# Reading a minibinder's interface, swap by swap

A tryptophan set in a loop was the most distinctive residue of this binding site, which also took in greasy helical surfaces and several arginines. The site belonged to a helix-turn-helix type 11 domain-containing protein from Eubacteriales.

The target's sequence was: MGPSEQRQAIWGYLCGARFGTTKQLANRFGVCERTIRSALVILSCTYPIETSFGLYGGIRVSDWYHPAQTQLSAAQISPLLRVRMDLDGEDLKVMNSILIQFAFPGSY

The starting design was a helical minibinder of 75 residues: SAEEEFHRLLREAKRYLKNGDYPRTGEVIQKIYKLFYESPSKLSSESFNDFVSFAQKARDVIQEYYDEEERRDLQ

This is the structural model for those sequences.
């Protein structure tokens, strides 16, 4: 399993569980905590997650975001980006709002 | 204003990325995303494009850094 596939698997788990410590994730995915920490930094640029530090440090999917219920698939995002190229004015602003809500900018 | 806050946060995120503080880069990106999520009508399409471009660049830079680090650790 490559690093990108592993990061997607971690994100998939977090979507359901909504929270995990670096230790829990390391144990679940059979890697060291350092590998989990780096994956979470990359994921934080791609998906709406919050990190915490300290004794119980962990990763939480932002409470306002439920990707299993609202996230657009790659197949849905691609044509929206193509159509967006021809939009202007208020239509462009509305499309941007849709993309922000359902297609986190770093994910595409 | 929301535009002033966006530009402040974007400068901050760019500074963290340049300095190699990737965890903080991600934290500021989350703040910008929340700003757009909460106030989409108050932010220009130009600011949206700037944010998308930066987030994509940050992901690519940070991903390459950690992927290279992992390759060295496997030697």
């Amino acid at each position: 399993m490559g690093p990108s596939e592993q990061r997607q698997a971690i994100w998939g788990y977090l979507c359901g569980a909504r929270f995990g410590t670096t230790k829990q994730l390391a144990n679940r995915f059979g890697v060291c905590e350092r590998t989990i920490r780096s994956a979470l930094v990359i994921l934080s640029c791609t998906y709406p997650i919050e990190t915490s530090f300290g004794l119980y440090g962990g990763i939480r999917v932002s409470d306002w975001y439920h990707p299993a219920q609202t996230q657009l698939s790659a197949a849905q995002i691609s044509p929206l980006l193509r159509v967006r190229m021809d939009l202007d004015g208020e239509d462009l602003k509305v499309m941007n709002s849709i993309l922000i809500q359902f297609a986190f900018p770093g994910s595409y | 204003s929301a535009e002033e806050e966006f530009h402040r946060l974007l400068r901050e995120a760019k500074r963290y990325l340049k300095n190699g503080d990737y965890p903080r880069t991600g934290e500021v990106i989350q703040k910008i995303y929340k700003l757009f999520y909460e106030s989409p009508s108050k932010l220009s399409s130009e600011s949206f494009n700037d944010f998308v471009s930066f987030a994509q660049k940050a992901r690519d830079v940070i991903q390459e850094y950690y992927d290279e680090e992992e390759r060295r650790d496997l030697q």

Every structure here was predicted by computer, and every outcome was computed from the modelled interface rather than measured. Each mutant was built on, and compared with, the best design so far, which I'll call the current lead.

## 1. Glutamine 63 to glutamate, tyrosine 66 to phenylalanine

The first mutant changed glutamine 63 to glutamate and tyrosine 66 to phenylalanine, and it came out behind in the prediction. In the binder's third helix, Gln63 had hydrogen-bonded to the target's Arg7, while Tyr66 had rested on the target's Ser38, Val41 and Ile42. The mutant could not be placed reliably, so its contacts were unknown, and neither swap could be singled out.

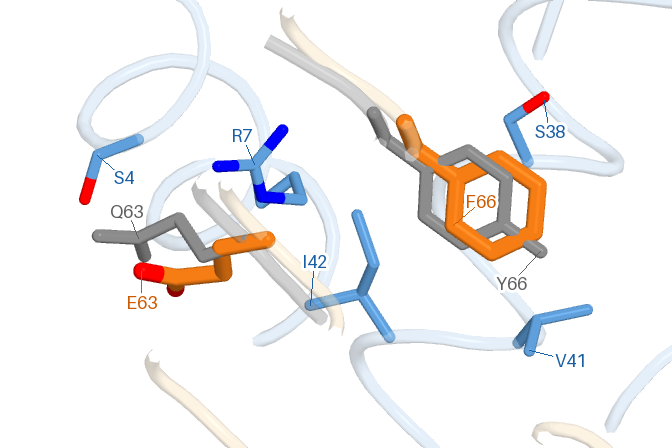
Tyrosine 66 to phenylalanine and glutamine 63 to glutamate, with old side chains gray, new ones orange, and target residues including Arg7, Ser38, Val41 and Ile42 blue. In every panel, a dashed line is a polar contact in that particular model; the text counts only contacts that most of the models share.

## 2. Alanine 55 to threonine, glutamate 69 to histidine

Changing alanine 55 to threonine and glutamate 69 to histidine was predicted to be deleterious. Both third-helix positions had made only glancing contacts. Thr55 still brushed the target's Cys45 but no longer Pro105 or Gly106, and His69 lost touch with the target's Arg34. Either a branched side chain or the loss of an acid near that arginine might have been responsible.

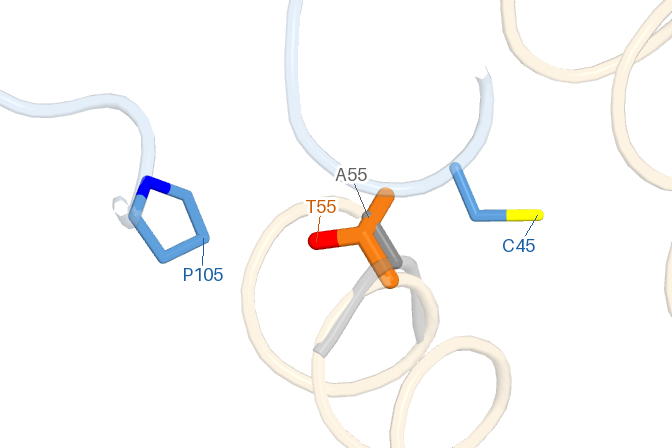
Alanine 55 to threonine near the target's Cys45 and Pro105, with the old binder laid onto the new pose.

## 3. Tyrosine 66 to glutamate, glutamate 69 to lysine

With tyrosine 66 to glutamate and glutamate 69 to lysine, the modelled interface deteriorated sharply. No trustworthy arrangement emerged, but the old contacts suggested possible reasons. A charge replaced the ring covering the target's hydrophobic Val41 and Ile42, and a positive lysine arrived near its positive Arg34.

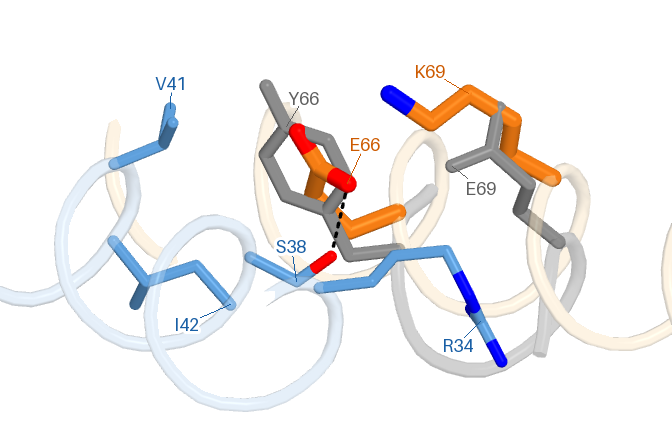
Tyrosine 66 to glutamate and glutamate 69 to lysine, with the target's Arg34, Ser38, Val41 and Ile42.

## 4. Glutamate 27 to methionine, tyrosine 66 to serine

Pairing glutamate 27 to methionine with tyrosine 66 to serine was predicted to be severely damaging. The binder's Glu27, in the second helix, had no consistent partner on the target, so suspicion fell on Ser66, too small to cover what tyrosine had covered. That remained an inference, since the swaps came together and the mutant's placement was uncertain.

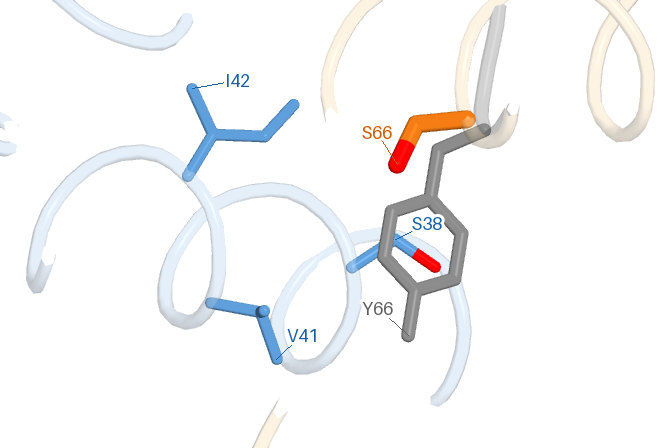
Tyrosine 66 to serine beside the target's Ser38, Val41 and Ile42.

## 5. Tyrosine 33 to phenylalanine, valine 52 to alanine

Changing tyrosine 33 to phenylalanine and valine 52 to alanine was predicted to be beneficial, and this mutant became the current lead. In the binder's second helix, Tyr33 had lain against the target's Trp64, Ile100, Phe104 and Pro105, hydrogen-bonding to the backbone of Ile100. Phe33 kept Trp64 and Phe104 but traded the others for the target's Thr46, Tyr47 and Pro48. Losing the hydroxyl may have freed the ring to settle among these largely nonpolar neighbours.

In the third helix, Ala52 gave up valine's contacts with the target's Pro105 and Tyr108. Both swaps were carried forward, and neither could take the credit alone.

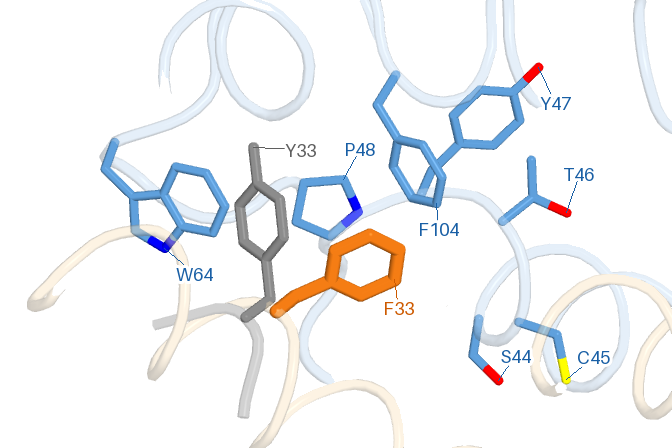
Tyrosine 33 to phenylalanine among the target's Thr46, Tyr47, Pro48, Trp64 and Phe104.

## 6. Alanine 55 to tryptophan, tyrosine 66 to histidine

The mutant combining alanine 55 to tryptophan with tyrosine 66 to histidine came out far behind the current lead in the prediction. It found no convincing position on the target. Tryptophan may have crowded the spot where Ala55 grazed the target's Cys45, or the smaller, more polar histidine may have been a poor stand-in for Tyr66.

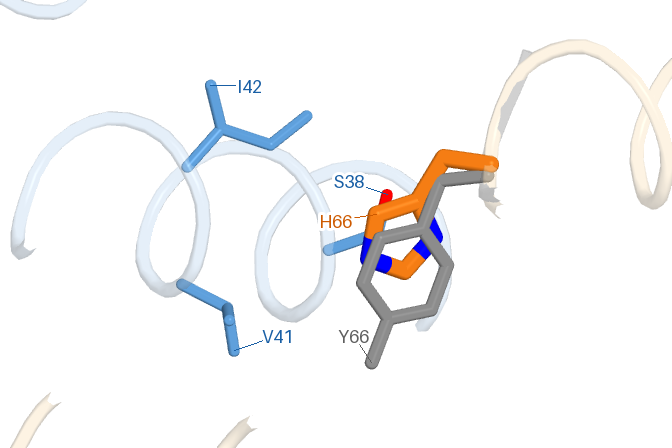
Tyrosine 66 to histidine by the target's Ser38, Val41 and Ile42, with the mutant laid onto the earlier design's pose.

## 7. Phenylalanine 33 to threonine, tyrosine 37 to valine

Together, phenylalanine 33 to threonine and tyrosine 37 to valine were predicted to diminish binding. Both new second-helix residues still met the target's Trp64, but Thr33 no longer reached its Thr46, Tyr47, Pro48 or Phe104. A short side chain apparently could not span that surface, though the valine may also have contributed.

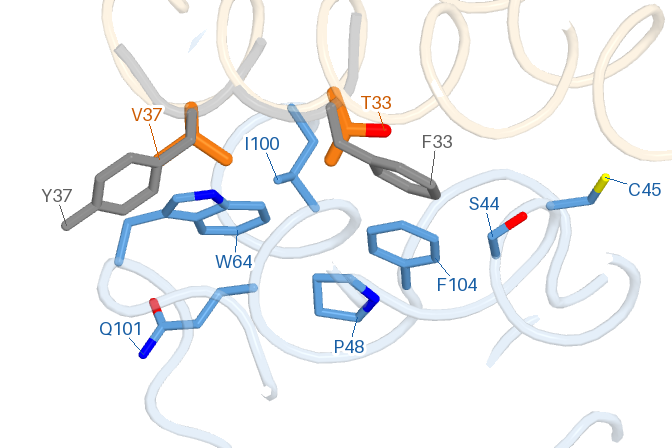
Phenylalanine 33 to threonine and tyrosine 37 to valine, with target residues including Pro48, Trp64 and Phe104.

## 8. Tyrosine 22 to methionine, isoleucine 29 to leucine

After the swaps of tyrosine 22 to methionine and isoleucine 29 to leucine, the modelled interface deteriorated. Like their predecessors in the second helix, Met22 skimmed the target's Val41 and Leu29 sat against its Cys45. The binder even gained packing elsewhere, so the contacts did not explain this result.

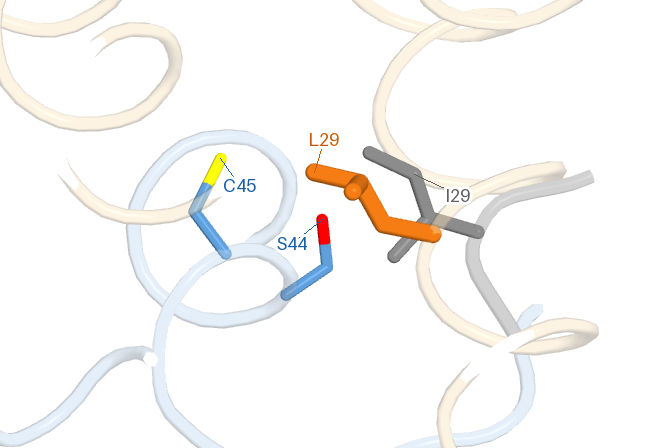
Isoleucine 29 to leucine next to the target's Ser44 and Cys45.

## 9. Aspartate 73 to histidine

Swapping aspartate 73 to histidine was predicted to be neutral. Near the end of the third helix, Asp73 had formed a salt bridge with the target's Arg34. Histidine leaned against that arginine instead, while the binder's Glu70 picked up a salt bridge to it, perhaps making up the difference. The current lead kept its aspartate.

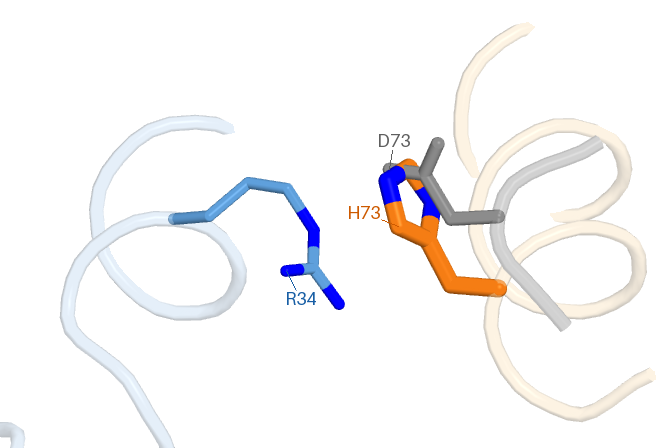
Aspartate 73 to histidine beside the target's Arg34.

## 10. Asparagine 49 to leucine

Asparagine 49 to leucine was predicted to be tolerated, with no clear gain, and was not kept. In the current lead this third-helix asparagine had no lasting target contact, whereas leucine reached the target's Leu81. That hydrophobic pairing seemed worth little, or was offset as the binder's Gln30 stopped packing against the target's Ser44.

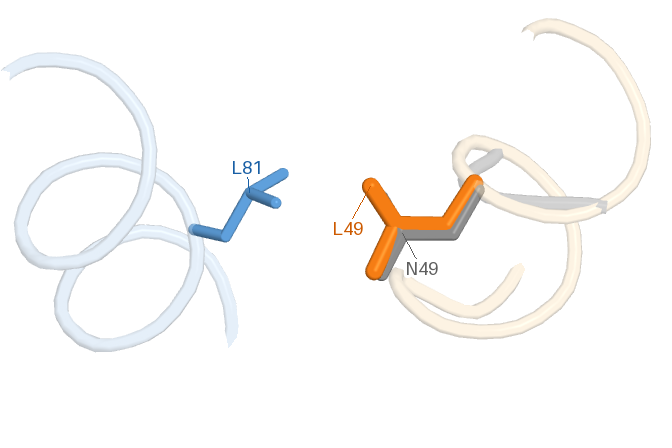
Asparagine 49 to leucine near the target's Leu81, with the old binder laid onto the new pose.

## 11. Isoleucine 62 to glutamine

The isoleucine 62 to glutamine mutant came out behind in the prediction. From the third helix, both side chains only grazed the target's Val41, Ile42 and Cys45, so the contacts offered little explanation. Possibly a polar amide paid a price for shedding water beside that hydrophobic surface.

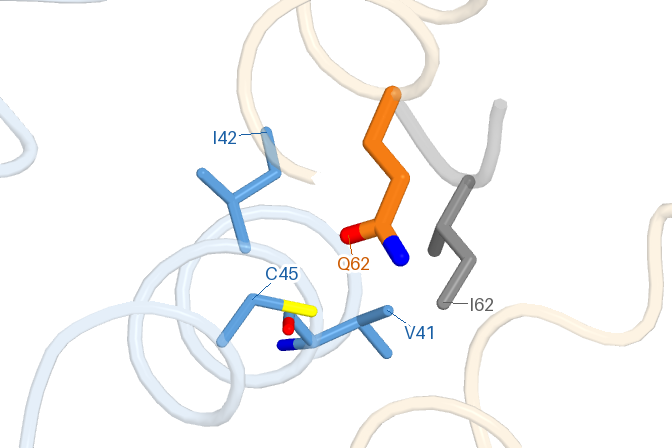
Isoleucine 62 to glutamine with the target's Val41, Ile42 and Cys45.

## 12. Glutamine 30 to lysine, glutamate 69 to histidine

Changing glutamine 30 to lysine and glutamate 69 to histidine was predicted to be strongly deleterious. From the second helix, Gln30 had hydrogen-bonded to the target's backbone at Ser44, Tyr47 and Ile49. Lysine merely rested against the target's Tyr47 and Pro48, and the whole binder shifted. An amide can both donate and accept hydrogen bonds, whereas lysine's charged tip only donates, which probably mattered here.

However, His69 also lacked the salt bridge that Glu69 made with the target's Arg34 in the current lead, so the blame could not be divided.

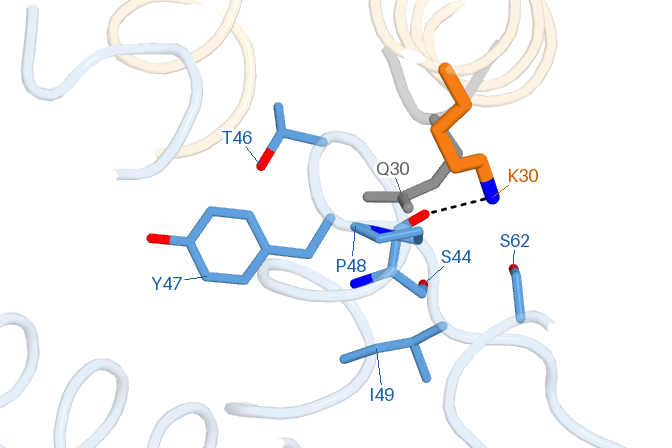
Glutamine 30 to lysine with target residues including Ser44, Tyr47, Pro48 and Ile49.

## 13. Tyrosine 66 to lysine

On its own, tyrosine 66 to lysine was predicted to diminish binding greatly. As with every earlier mutant at this position, no dependable bound arrangement appeared, and this time there was no companion swap to blame. A flexible, charged chain presumably could not replace a broad ring lying across the target's Ser38, Val41 and Ile42.

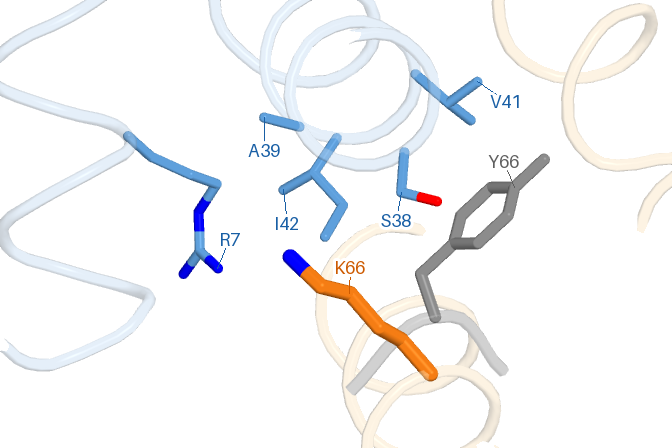
Tyrosine 66 to lysine with the target's Arg7, Ser38, Ala39, Val41 and Ile42.

## 14. Alanine 52 to tyrosine

Alanine 52 to tyrosine came out about level in the prediction, so alanine stayed. Ala52 had made no regular contact, while tyrosine reached the target's Phe104. With such different sizes faring alike, this binder position appeared to have spare room and little influence.

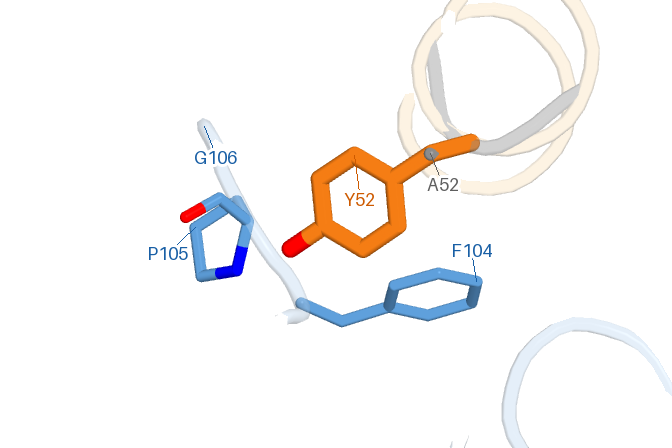
Alanine 52 to tyrosine near the target's Phe104, Pro105 and Gly106, with the old binder laid onto the new pose.

## 15. Tyrosine 37 to glutamate

The swap of tyrosine 37 to glutamate was predicted to be damaging. Tyrosine had nestled against the target's Trp64, and glutamate kept that contact and added a hydrogen bond. The new bond apparently did not repay the loss of an aromatic surface, or the cost of bringing a charge against the tryptophan.

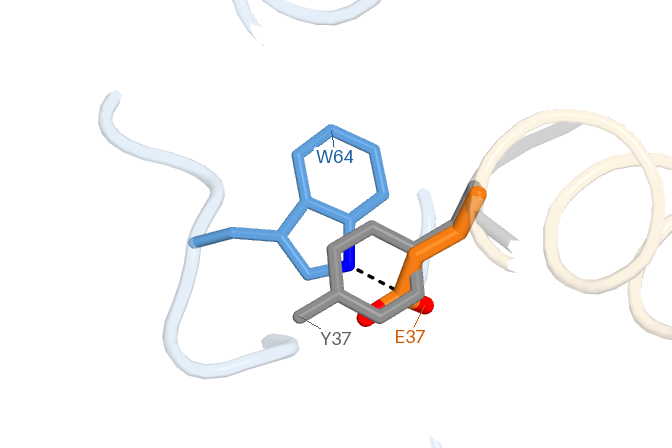
Tyrosine 37 to glutamate beside the target's Trp64, with the old binder laid onto the new pose.

## 16. Glycine 26 to asparagine

With glycine 26 to asparagine, the modelled interface deteriorated drastically. This second-helix glycine had lightly touched the target's Ser44, and the mutant could not be positioned with any certainty. Glycine lets helices approach closely, so the likeliest reading was that asparagine had no room.

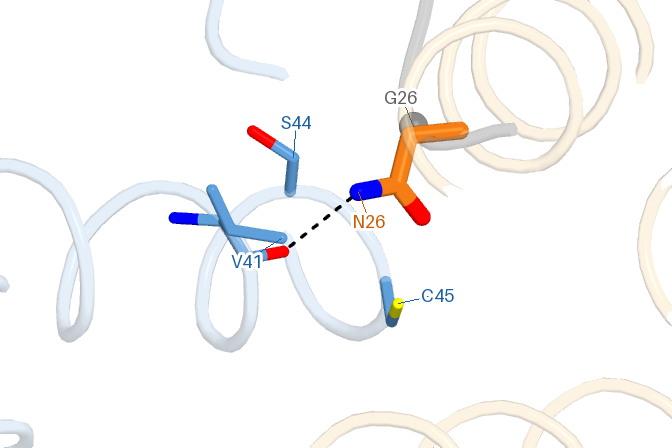
Glycine 26 to asparagine with the target's Val41, Ser44 and Cys45.

## 17. Phenylalanine 48 to tryptophan

Phenylalanine 48 to tryptophan was predicted to be highly advantageous, and this mutant became the current lead. Early in the third helix, Phe48 had only skimmed the target's Arg84, Ile100 and Phe104. Tryptophan settled against the target's Leu81, Arg84, Leu99 and Pro105, suggesting that its larger ring filled a space phenylalanine had occupied loosely.

Other binder residues gained too. Phe33 met the target's Cys45, Phe36 met its Pro105, and the backbone of Pro40 hydrogen-bonded to its Arg84.

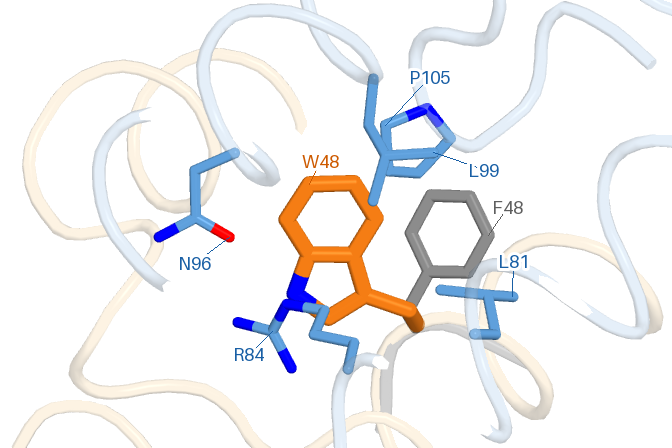
Phenylalanine 48 to tryptophan among the target's Leu81, Arg84, Asn96, Leu99 and Pro105, with the old binder laid onto the new pose.

## 18. Asparagine 49 to tryptophan

Next door, asparagine 49 to tryptophan came out far behind in the prediction. Asparagine had brushed the target's Leu81, whereas tryptophan spread across its Ala74, Ile77 and Leu81. Yet the contacts just gained by the binder's Phe33, Phe36 and Pro40 all disappeared. Leucine had been tolerated here, albeit before Trp48 arrived, so the trouble was probably bulk disturbing the surrounding fit.

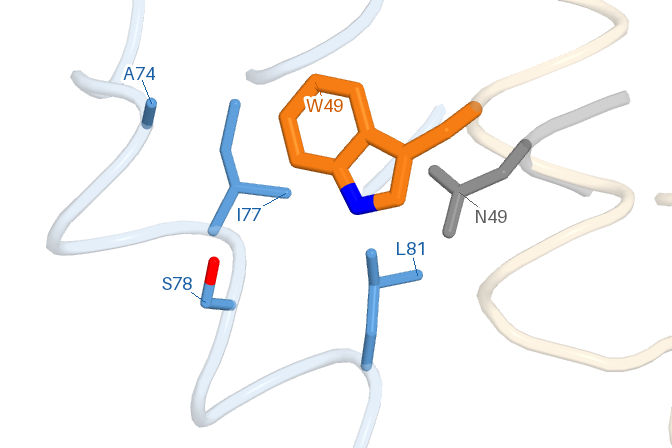
Asparagine 49 to tryptophan with the target's Ala74, Ile77, Ser78 and Leu81.

## 19. Arginine 59 to glutamine

Changing arginine 59 to glutamine was predicted to be deleterious. The long third-helix arginine had pressed against the target's Thr46, while glutamine only grazed its Ile42, Cys45 and Thr46. The binder's Phe33 and Phe36 also lost their recent gains, although Trp48 found extra partners. Shorter reach may have loosened the middle of the interface.

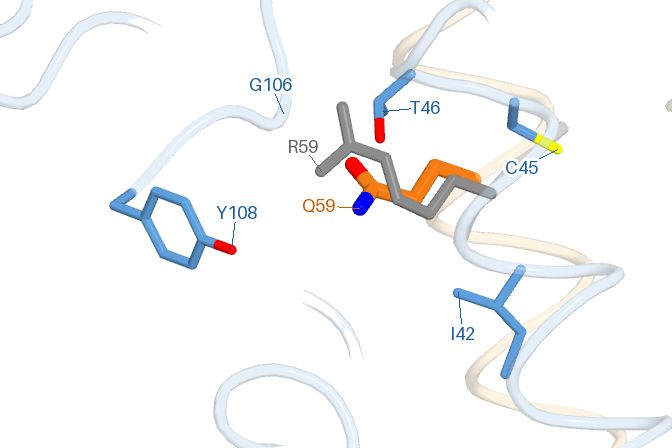
Arginine 59 to glutamine with the target's Ile42, Cys45, Thr46, Gly106 and Tyr108.

## What this target wanted from a binder

The best design was mutant 17, which came out far ahead of the start in the prediction. It carried tyrosine 33 to phenylalanine, phenylalanine 48 to tryptophan and valine 52 to alanine.

Its sequence was: SAEEEFHRLLREAKRYLKNGDYPRTGEVIQKIFKLFYESPSKLSSESWNDFASFAQKARDVIQEYYDEEERRDLQ

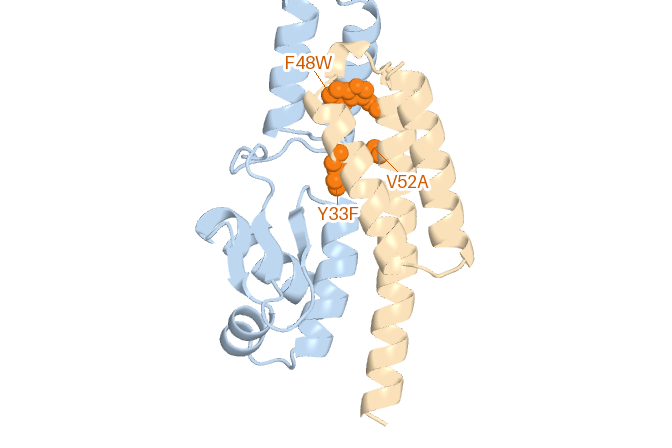
The whole final complex, with the target pale blue, the binder pale orange and the side chains that differ from the start as orange spheres.

The predictions favored aromatic rings on separate patches of the target. Binder position 48 did best with tryptophan, against the target's Leu81, Arg84, Leu99 and Pro105. Tyrosine was preferred at position 66, over the target's Val41 and Ile42, and at position 37, beside its Trp64. Phenylalanine suited position 33 and glutamine suited position 30, with its hydrogen bonds to the target's backbone, though both lessons came from paired swaps.

Around these anchors, the predictions favored keeping the binder's tiny Gly26, long Arg59 and hydrophobic Ile62. An acid near the target's Arg34 seemed useful, but Asp73 itself was replaceable, and position 52 was forgiving. The models disfavored charges in place of the interface tyrosines, asparagine at position 26 and tryptophan at position 49. Extra contacts were no guarantee of a better prediction, and added size seemed to pay only where it filled a gap and left the neighbouring fit intact.